The target was an MbcA/ParS/Xre antitoxin family protein with the sequence: MTDLEILSSDVIALGNQLRAASLRALEIITVTDGELAEKLLQTFGNADFAASWLVLSQPHFNGKNPLEVLSGGQRDEVVNVLRRIQYGICA

The starting binder was a nanobody (VHH) of 122 residues: QVQLQESGGGLVQAGGSLRLSCAVSGSTISDYIMGWYRQAPGKQREFVASIFDSGTTLYRDSVKGRFTISRDNAKNTVYLQMNSLKPEDTAVYYCNANDIPYSFGRPAENYWGQGTQVTVSS

Predicted structure:
Amino acid sequence: MTDLEILSSDVIALGNQLRAASLRALEIITVTDGELAEKLLQTFGNADFAASWLVLSQPHFNGKNPLEVLSGGQRDEVVNVLRRIQYGICA
Amino acid sequence: QVQLQESGGGLVQAGGSLRLSCAVSGSTISDYIMGWYRQAPGKQREFVASIFDSGTTLYRDSVKGRFTISRDNAKNTVYLQMNSLKPEDTAVYYCNANDIPYSFGRPAENYWGQGTQVTVSS
């Protein structure tokens, strides 16, 4: 097995762990804030894209991910960005 | 080769009911977040309902109380019970499966069915 093959396997495994955690976060939001969860699924068109957005750094949040912003209590900032994306302002 | 096959669509009068089915082959639905989306001509695809592997459900606000998502793991099938149907519910309904990747070295996957037409007449 080449060094690149080993690294590729490790990267996939770490990515899957992050994806699983992100989908768990989406489920927690579904239970605690159904309106936000609906907006996430509507905006991104499936659970995987919505969850991925929650854990990736965003320019809208100065390099923070949306989950960090939500955990900091700034729900309205996240909702405002989702509205912009949904209505085509920020794609 | 995971495949999703929707069925149960058709023509129904306003106020009526339909039950959509999504039969999954090539994998076990307990490994997925299952969902229903719909698309009317000229409109963006919109979220309808989702069910997590835990059983947690989520609904679009406009269908809440009228539609129920459920699953039968033994039949490997997801359902959408649609009651009190309205003309604005007319669309092609798509089943979606989002893989929950608990296995090392395996890429996450997202699958769509071919869709089933629901037409609600007044």

The site was largely helical. Target Leu26, Glu27 and Thr30 faced the binder's second complementarity-determining region (CDR2), target Glu38, Leu41 and Gln42 met its framework, and target Asn16 and Arg19 met CDR3. CDR3 also reached target Ala47 and Asp48, just beyond a short loop.

Residues are numbered sequentially along each chain, without an antibody numbering scheme. Every structure and binding effect described here was computed rather than measured. Each mutation was made in the binder and judged against the baseline, meaning the best design up to that point.

The mutation p.Thr57Gln left predicted binding about as it was. Thr57, in CDR2, only grazed target Thr30, and the longer glutamine did no more. A few contacts shifted elsewhere, but the starting design remained the baseline.

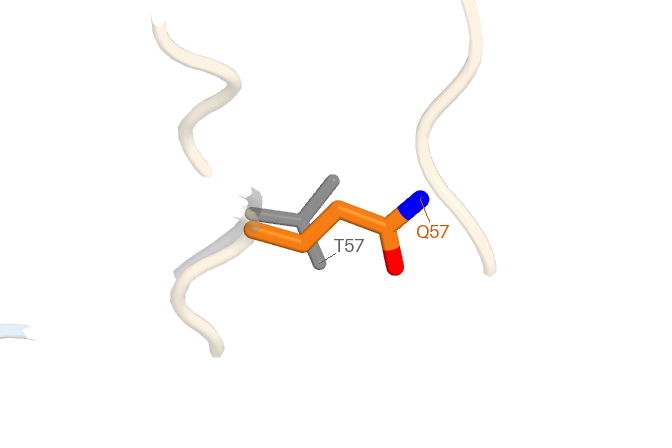
Close-up of p.Thr57Gln, with the old side chain gray and the new one orange; target residues, blue in these views, are too distant to appear here. Here and below, any dashes link polar atoms that lie close in one sampled model; the text goes by what most predictions agree on, which may be fewer bonds.

With p.Pro101Tyr, binding was expected to be comparable. Pro101 of CDR3 had rested on target Asn16, whereas tyrosine only brushed target Arg19, and binder Asn98 lost a hydrogen bond. Binder Tyr102 took over the packing against Asn16, which may have compensated. Proline was retained.

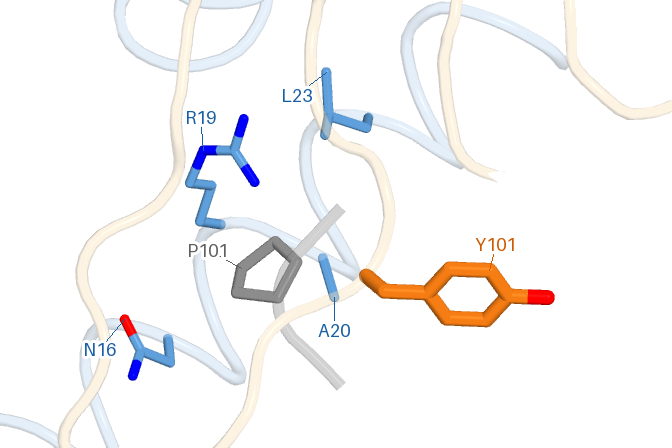
The site of p.Pro101Tyr, with target Asn16, Arg19, Ala20 and Leu23.

Modeling suggested that p.Phe52Leu greatly loosened binding. In the baseline, this CDR2 ring lay against target Leu26, Glu27 and Thr30. The mutant could not be placed reliably and was discarded. Leucine is also hydrophobic, so the size or flat shape of the ring probably mattered.

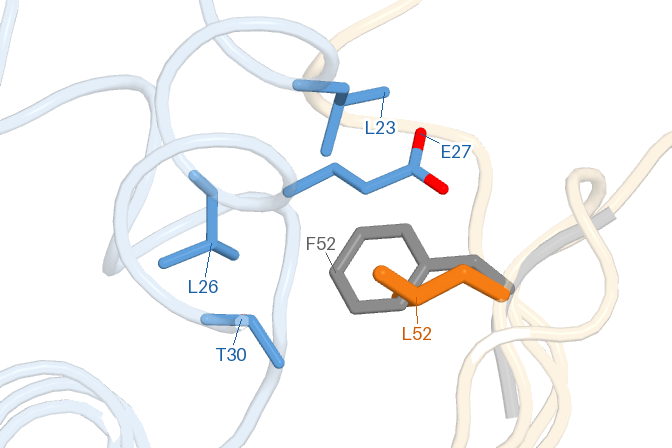
The p.Phe52Leu mutant laid onto the baseline pose, with target Leu23, Leu26, Glu27 and Thr30.

In silico, p.Phe104Ser raised affinity. The CDR3 phenylalanine had packed against target Ala13, while serine made only glancing contact with target Asn16. New packing appeared elsewhere, between binder Ile100 and target Leu23 and between binder Arg60 and target Glu38, and binder Asp61 no longer sat close to the like charge of Glu38. Removing the ring may have let the binder settle more favorably. This mutant became the baseline.

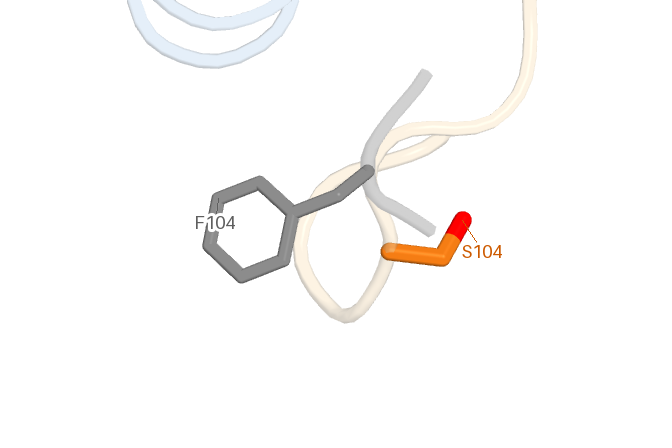
The site of p.Phe104Ser, with the old binder laid onto the new pose and no target residue near enough to draw.

The predicted change in binding for p.Leu58Asn was a large decrease. Leu58 of CDR2 had covered target Thr30, Gly34, Ala37 and Leu41, a mostly nonpolar patch that presumably suited an amide poorly. Asparagine lost touch with Gly34 and Ala37, and although some contacts formed elsewhere, binder Phe52 left target Thr30 and binder Arg60 lost its hydrogen bond to target Gln42. Leucine stayed.

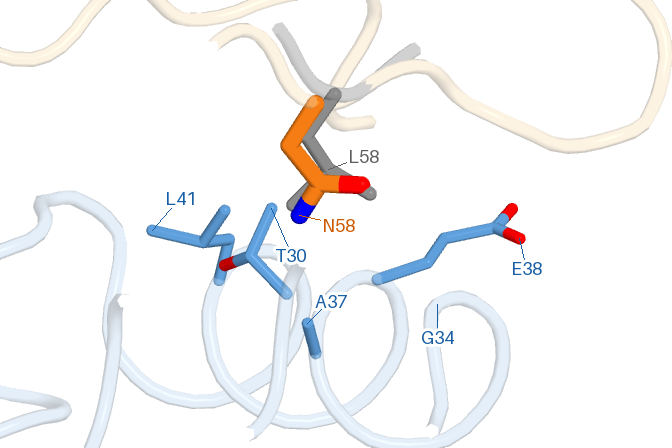
The site of p.Leu58Asn, with target Thr30, Gly34, Ala37, Glu38 and Leu41.

Introduced into the baseline, p.Asn98Arg produced a large loss in computed binding. Asn98 of CDR3 had nestled against target Ala47 and hydrogen-bonded to its backbone. No dependable complex emerged for the mutant, which was dropped. Arginine may have been too long for a position so close to the target's main chain.

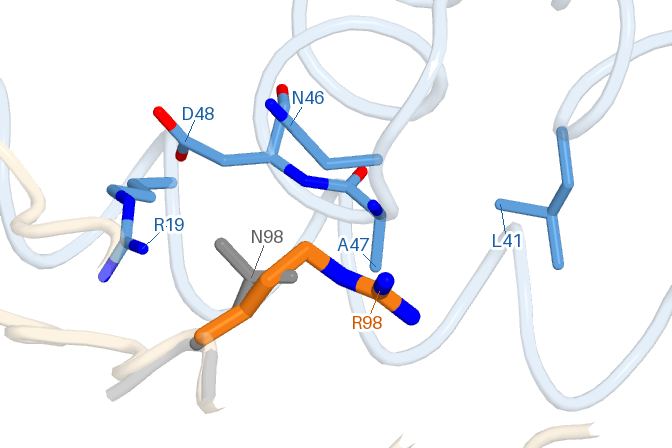
The p.Asn98Arg mutant laid onto the baseline pose, near target Asn46, Ala47 and Asp48.

What p.Ser54Thr did to predicted binding was strengthen it. Serine at this CDR2 position had hydrogen-bonded to target Glu27. Threonine kept that bond and also packed against the glutamate, so its extra methyl group apparently added contact at no cost to the hydroxyl. The mutation joined p.Phe104Ser in the baseline.

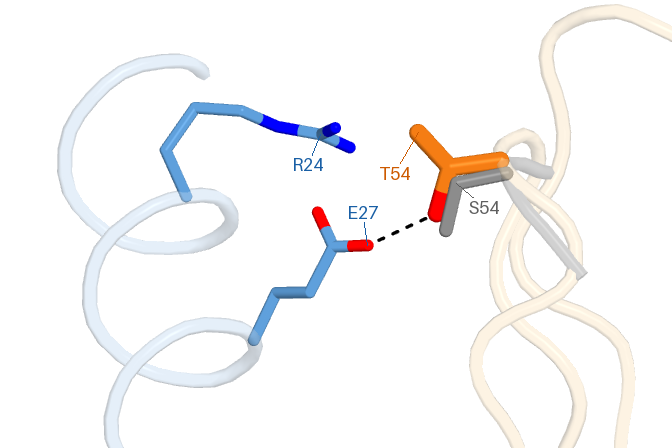
The site of p.Ser54Thr, with target Arg24 and Glu27.

With p.Leu58Glu, binding was expected to be far poorer. The mutant had no trustworthy placement, so its contacts could not be read. A plausible cause was the cost of burying a charge where leucine had covered target Gly34, Ala37 and Leu41. The baseline stood.

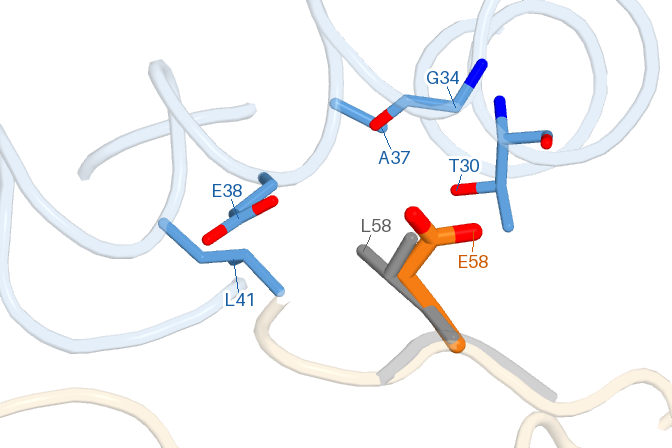
The p.Leu58Glu mutant laid onto the baseline pose, with target Thr30, Gly34, Ala37, Glu38 and Leu41.

The modeled complex suggested that p.Phe52His loosened binding severely. Histidine still lay against target Glu27 but lost phenylalanine's contacts with target Leu26 and Thr30, and binder Thr56 stopped packing on Glu27. A smaller, more polar ring seemed unable to cover this surface, and the mutant was rejected.

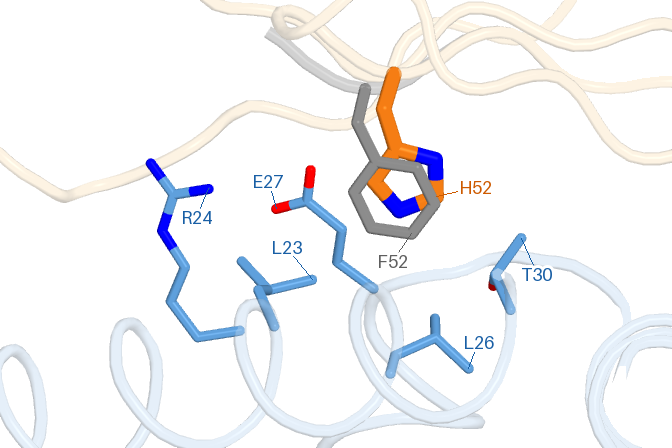
The site of p.Phe52His, with target Leu23, Arg24, Leu26, Glu27 and Thr30.

In silico, p.Phe52Lys sharply lowered affinity. Lysine could in principle have paired with target Glu27, but no convincing bound arrangement was found. A flexible, charged chain was probably a poor substitute for a broad nonpolar face, and Phe52 was kept.

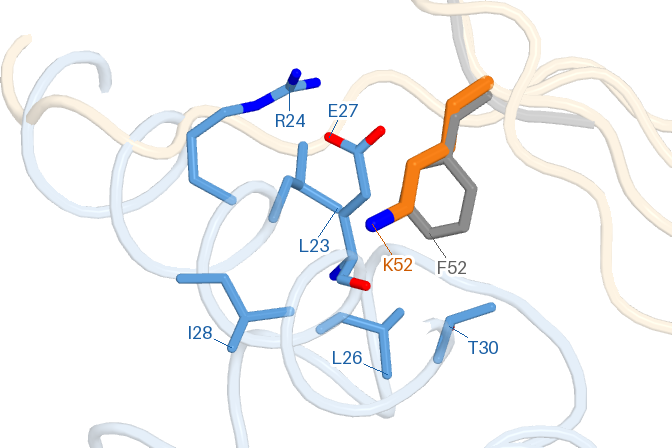
The p.Phe52Lys mutant laid onto the baseline pose, near target Leu23, Leu26, Glu27 and Thr30.

The predicted change in binding for p.Asn110Asp was negligible. Asn110 of CDR3 had scarcely reached target Asn46, and aspartate formed a hydrogen bond with it. Such a bond can add little when it merely replaces bonds to water, as may have happened here. The mutation was not adopted.

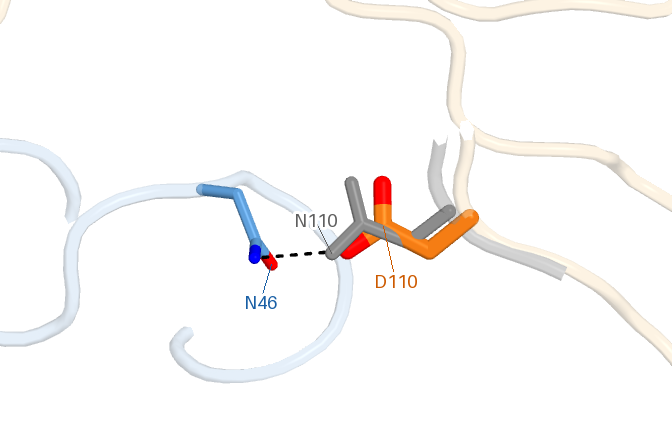
The site of p.Asn110Asp, with target Asn46.

Introduced into the baseline, p.Thr56Ser produced a loss in computed binding. Serine preserved this CDR2 position's hydrogen bond and packing with target Glu27, but not its packing with target Thr30. As at binder position 54, threonine's methyl group appeared to contribute, and Thr56 stayed.

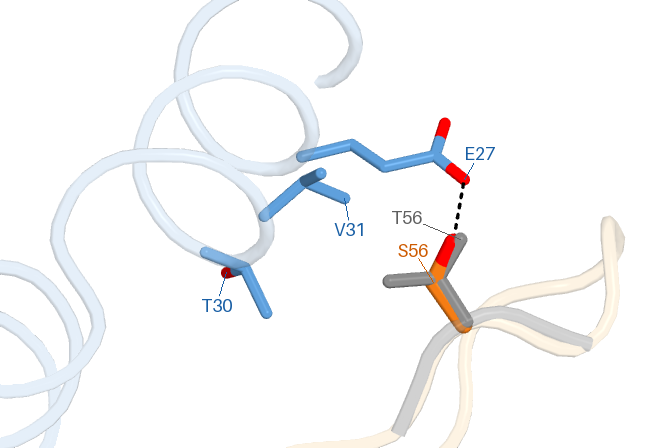
The site of p.Thr56Ser, with target Glu27, Thr30 and Val31.

The mutation p.Arg106Val left predicted binding essentially as it was. This CDR3 residue hydrogen-bonded to target Asn16 through its backbone, and valine did the same, which probably explained the tolerance. New packing between binder Pro107 and target Ile12 brought no evident benefit, and the baseline was unchanged.

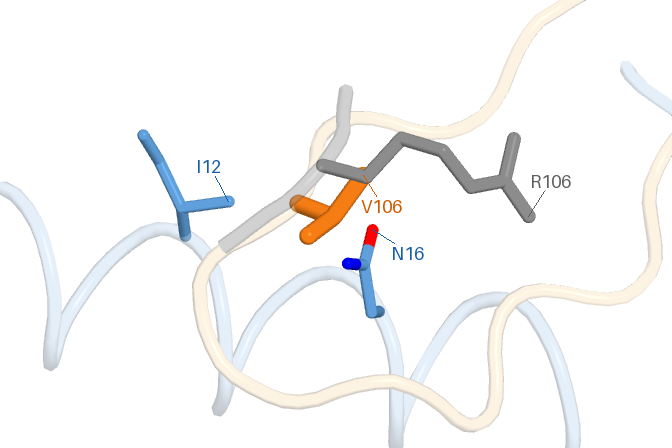
The site of p.Arg106Val, with target Ile12 and Asn16.

With p.Leu58Pro, binding was expected to be poorer. Proline touched target Thr30 and Leu41 but no longer packed against Gly34 and Ala37, and binder Asn98 lost its packing on target Ala47. Nonpolar character alone seemed insufficient without leucine's reach, though proline's backbone constraints may also have contributed. The mutant was set aside.

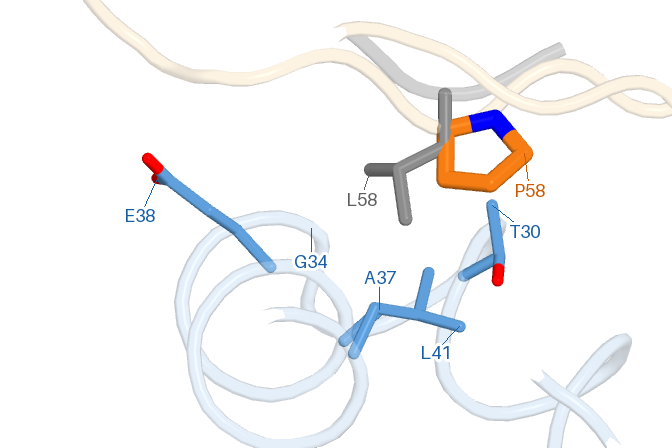
The site of p.Leu58Pro, with target Thr30, Gly34, Ala37, Glu38 and Leu41.

The modeled complex suggested that p.Leu58Asn, now made in the baseline carrying Thr54, loosened binding. Of the patch that leucine covered, asparagine held only target Thr30. The penalty was milder than before, a difference the contacts did not clearly explain, but its direction was the same and leucine again stayed.

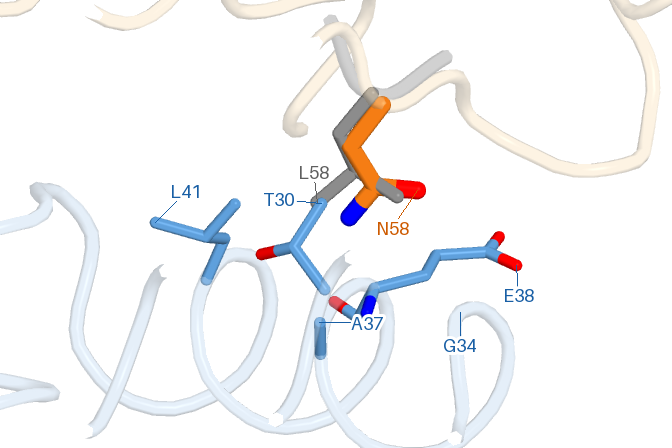
The site of p.Leu58Asn, beside target Thr30, Gly34, Ala37, Glu38 and Leu41.

In silico, p.Ser104Lys did not appreciably alter affinity. Serine had skimmed target Ala13 and Asn16, and lysine made a backbone hydrogen bond to Asn16. Its charged side chain apparently found no partner, and serine was retained.

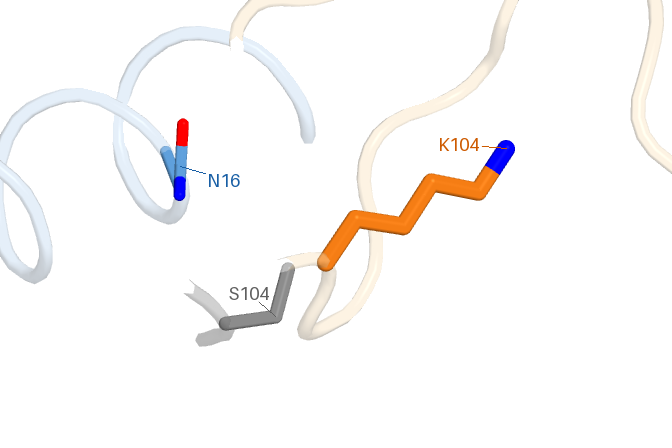
The site of p.Ser104Lys, with target Asn16.

The predicted change in binding for p.Asn98Lys was a large decrease. In this baseline, Asn98 packed against target Ala47 and hydrogen-bonded to the backbone of target Asp48. Lysine formed a salt bridge with Asp48, but the binder shifted: its Ile33, Tyr37 and Phe47 lost their packing on target Ala47, Gly45 and Glu38, respectively. As with arginine, excess length was a likely cause, and the ion pair did not make up for it. The mutant was discarded.

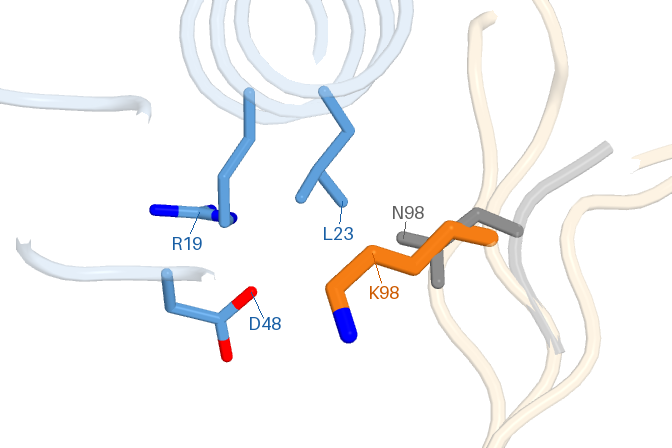
The site of p.Asn98Lys, with the old binder laid onto the new pose, beside target Arg19, Leu23 and Asp48.

Introduced into the baseline, p.Glu109Tyr produced no net change in computed binding. Both glutamate and tyrosine made only marginal contact with target Arg19, suggesting that this CDR3 position was peripheral. Glutamate stayed.

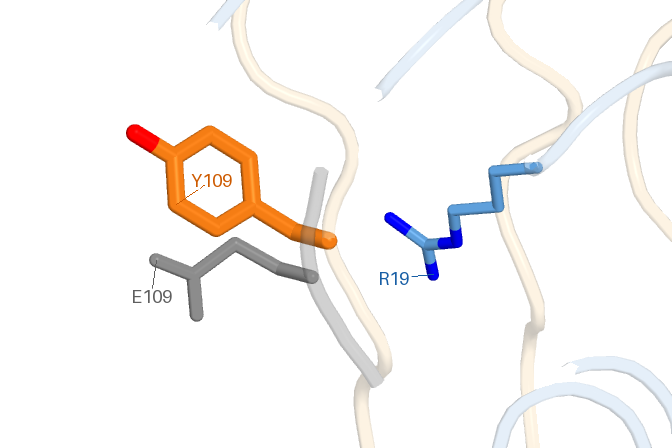
The site of p.Glu109Tyr, with target Arg19.

What p.Asp99Arg did to predicted binding was strengthen it. Asp99 of CDR3 had made a backbone hydrogen bond to target Arg19, whereas arginine lacked that bond and only grazed target Leu23. These contacts did not explain the gain, which might have come from a change in loop shape or overall charge. The mutation was carried forward.

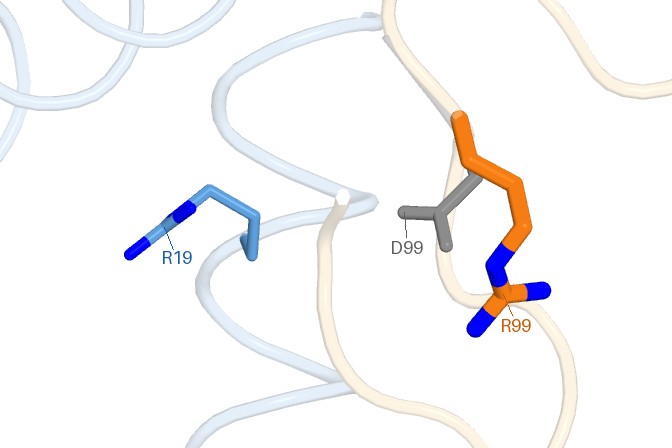
The site of p.Asp99Arg, with target Arg19.

The best design combined p.Ser54Thr, p.Asp99Arg and p.Phe104Ser. It was predicted to bind far better than the starting nanobody, and its interface was modeled with confidence. Binder Ile100 lay against target Ala20 and Leu23, binder Pro101 covered target Asn16, Arg19 and Ala20, and binder Asp53 formed a salt bridge with target Arg24.

Its sequence was: QVQLQESGGGLVQAGGSLRLSCAVSGSTISDYIMGWYRQAPGKQREFVASIFDTGTTLYRDSVKGRFTISRDNAKNTVYLQMNSLKPEDTAVYYCNANRIPYSSGRPAENYWGQGTQVTVSS

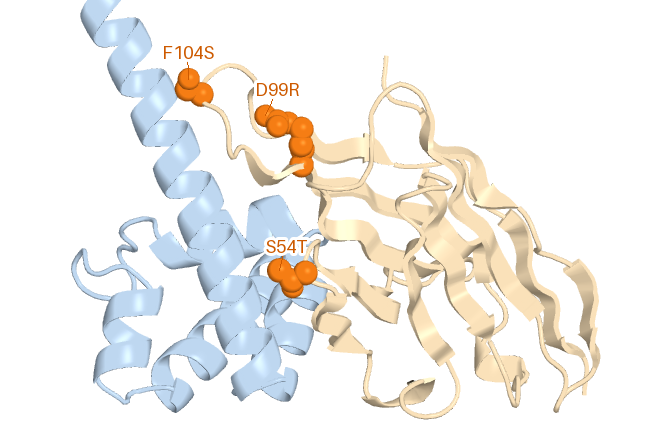
The whole final complex, with the target pale blue, the binder pale orange and the side chains that differ from the start shown as orange spheres.

Taken together, the predictions favored a binder anchored by CDR2. They preferred a broad, nonpolar aromatic ring at position 52, against target Leu26, Glu27 and Thr30, and leucine at position 58, spanning target Thr30, Gly34, Ala37 and Leu41. At binder positions 54 and 56 they favored threonine over serine, pairing a hydrogen bond to target Glu27 with additional packing. Framework residues such as Phe47 and Arg60 also contacted target Glu38 and Gln42, but their preferences went untested.

In CDR3, the predictions favored a compact, polar asparagine at position 98, beside the backbone of target Ala47 and Asp48. For less certain reasons, they preferred arginine to aspartate at 99 and serine to phenylalanine at 104, where lysine served about as well as serine. Binder positions 57, 101, 106, 109 and 110 each tolerated the one substitution tried. The changes to avoid, on these predictions, were smaller or charged replacements for Phe52, polar residues or proline in place of Leu58, and long, positively charged side chains at position 98, even with a salt bridge within reach.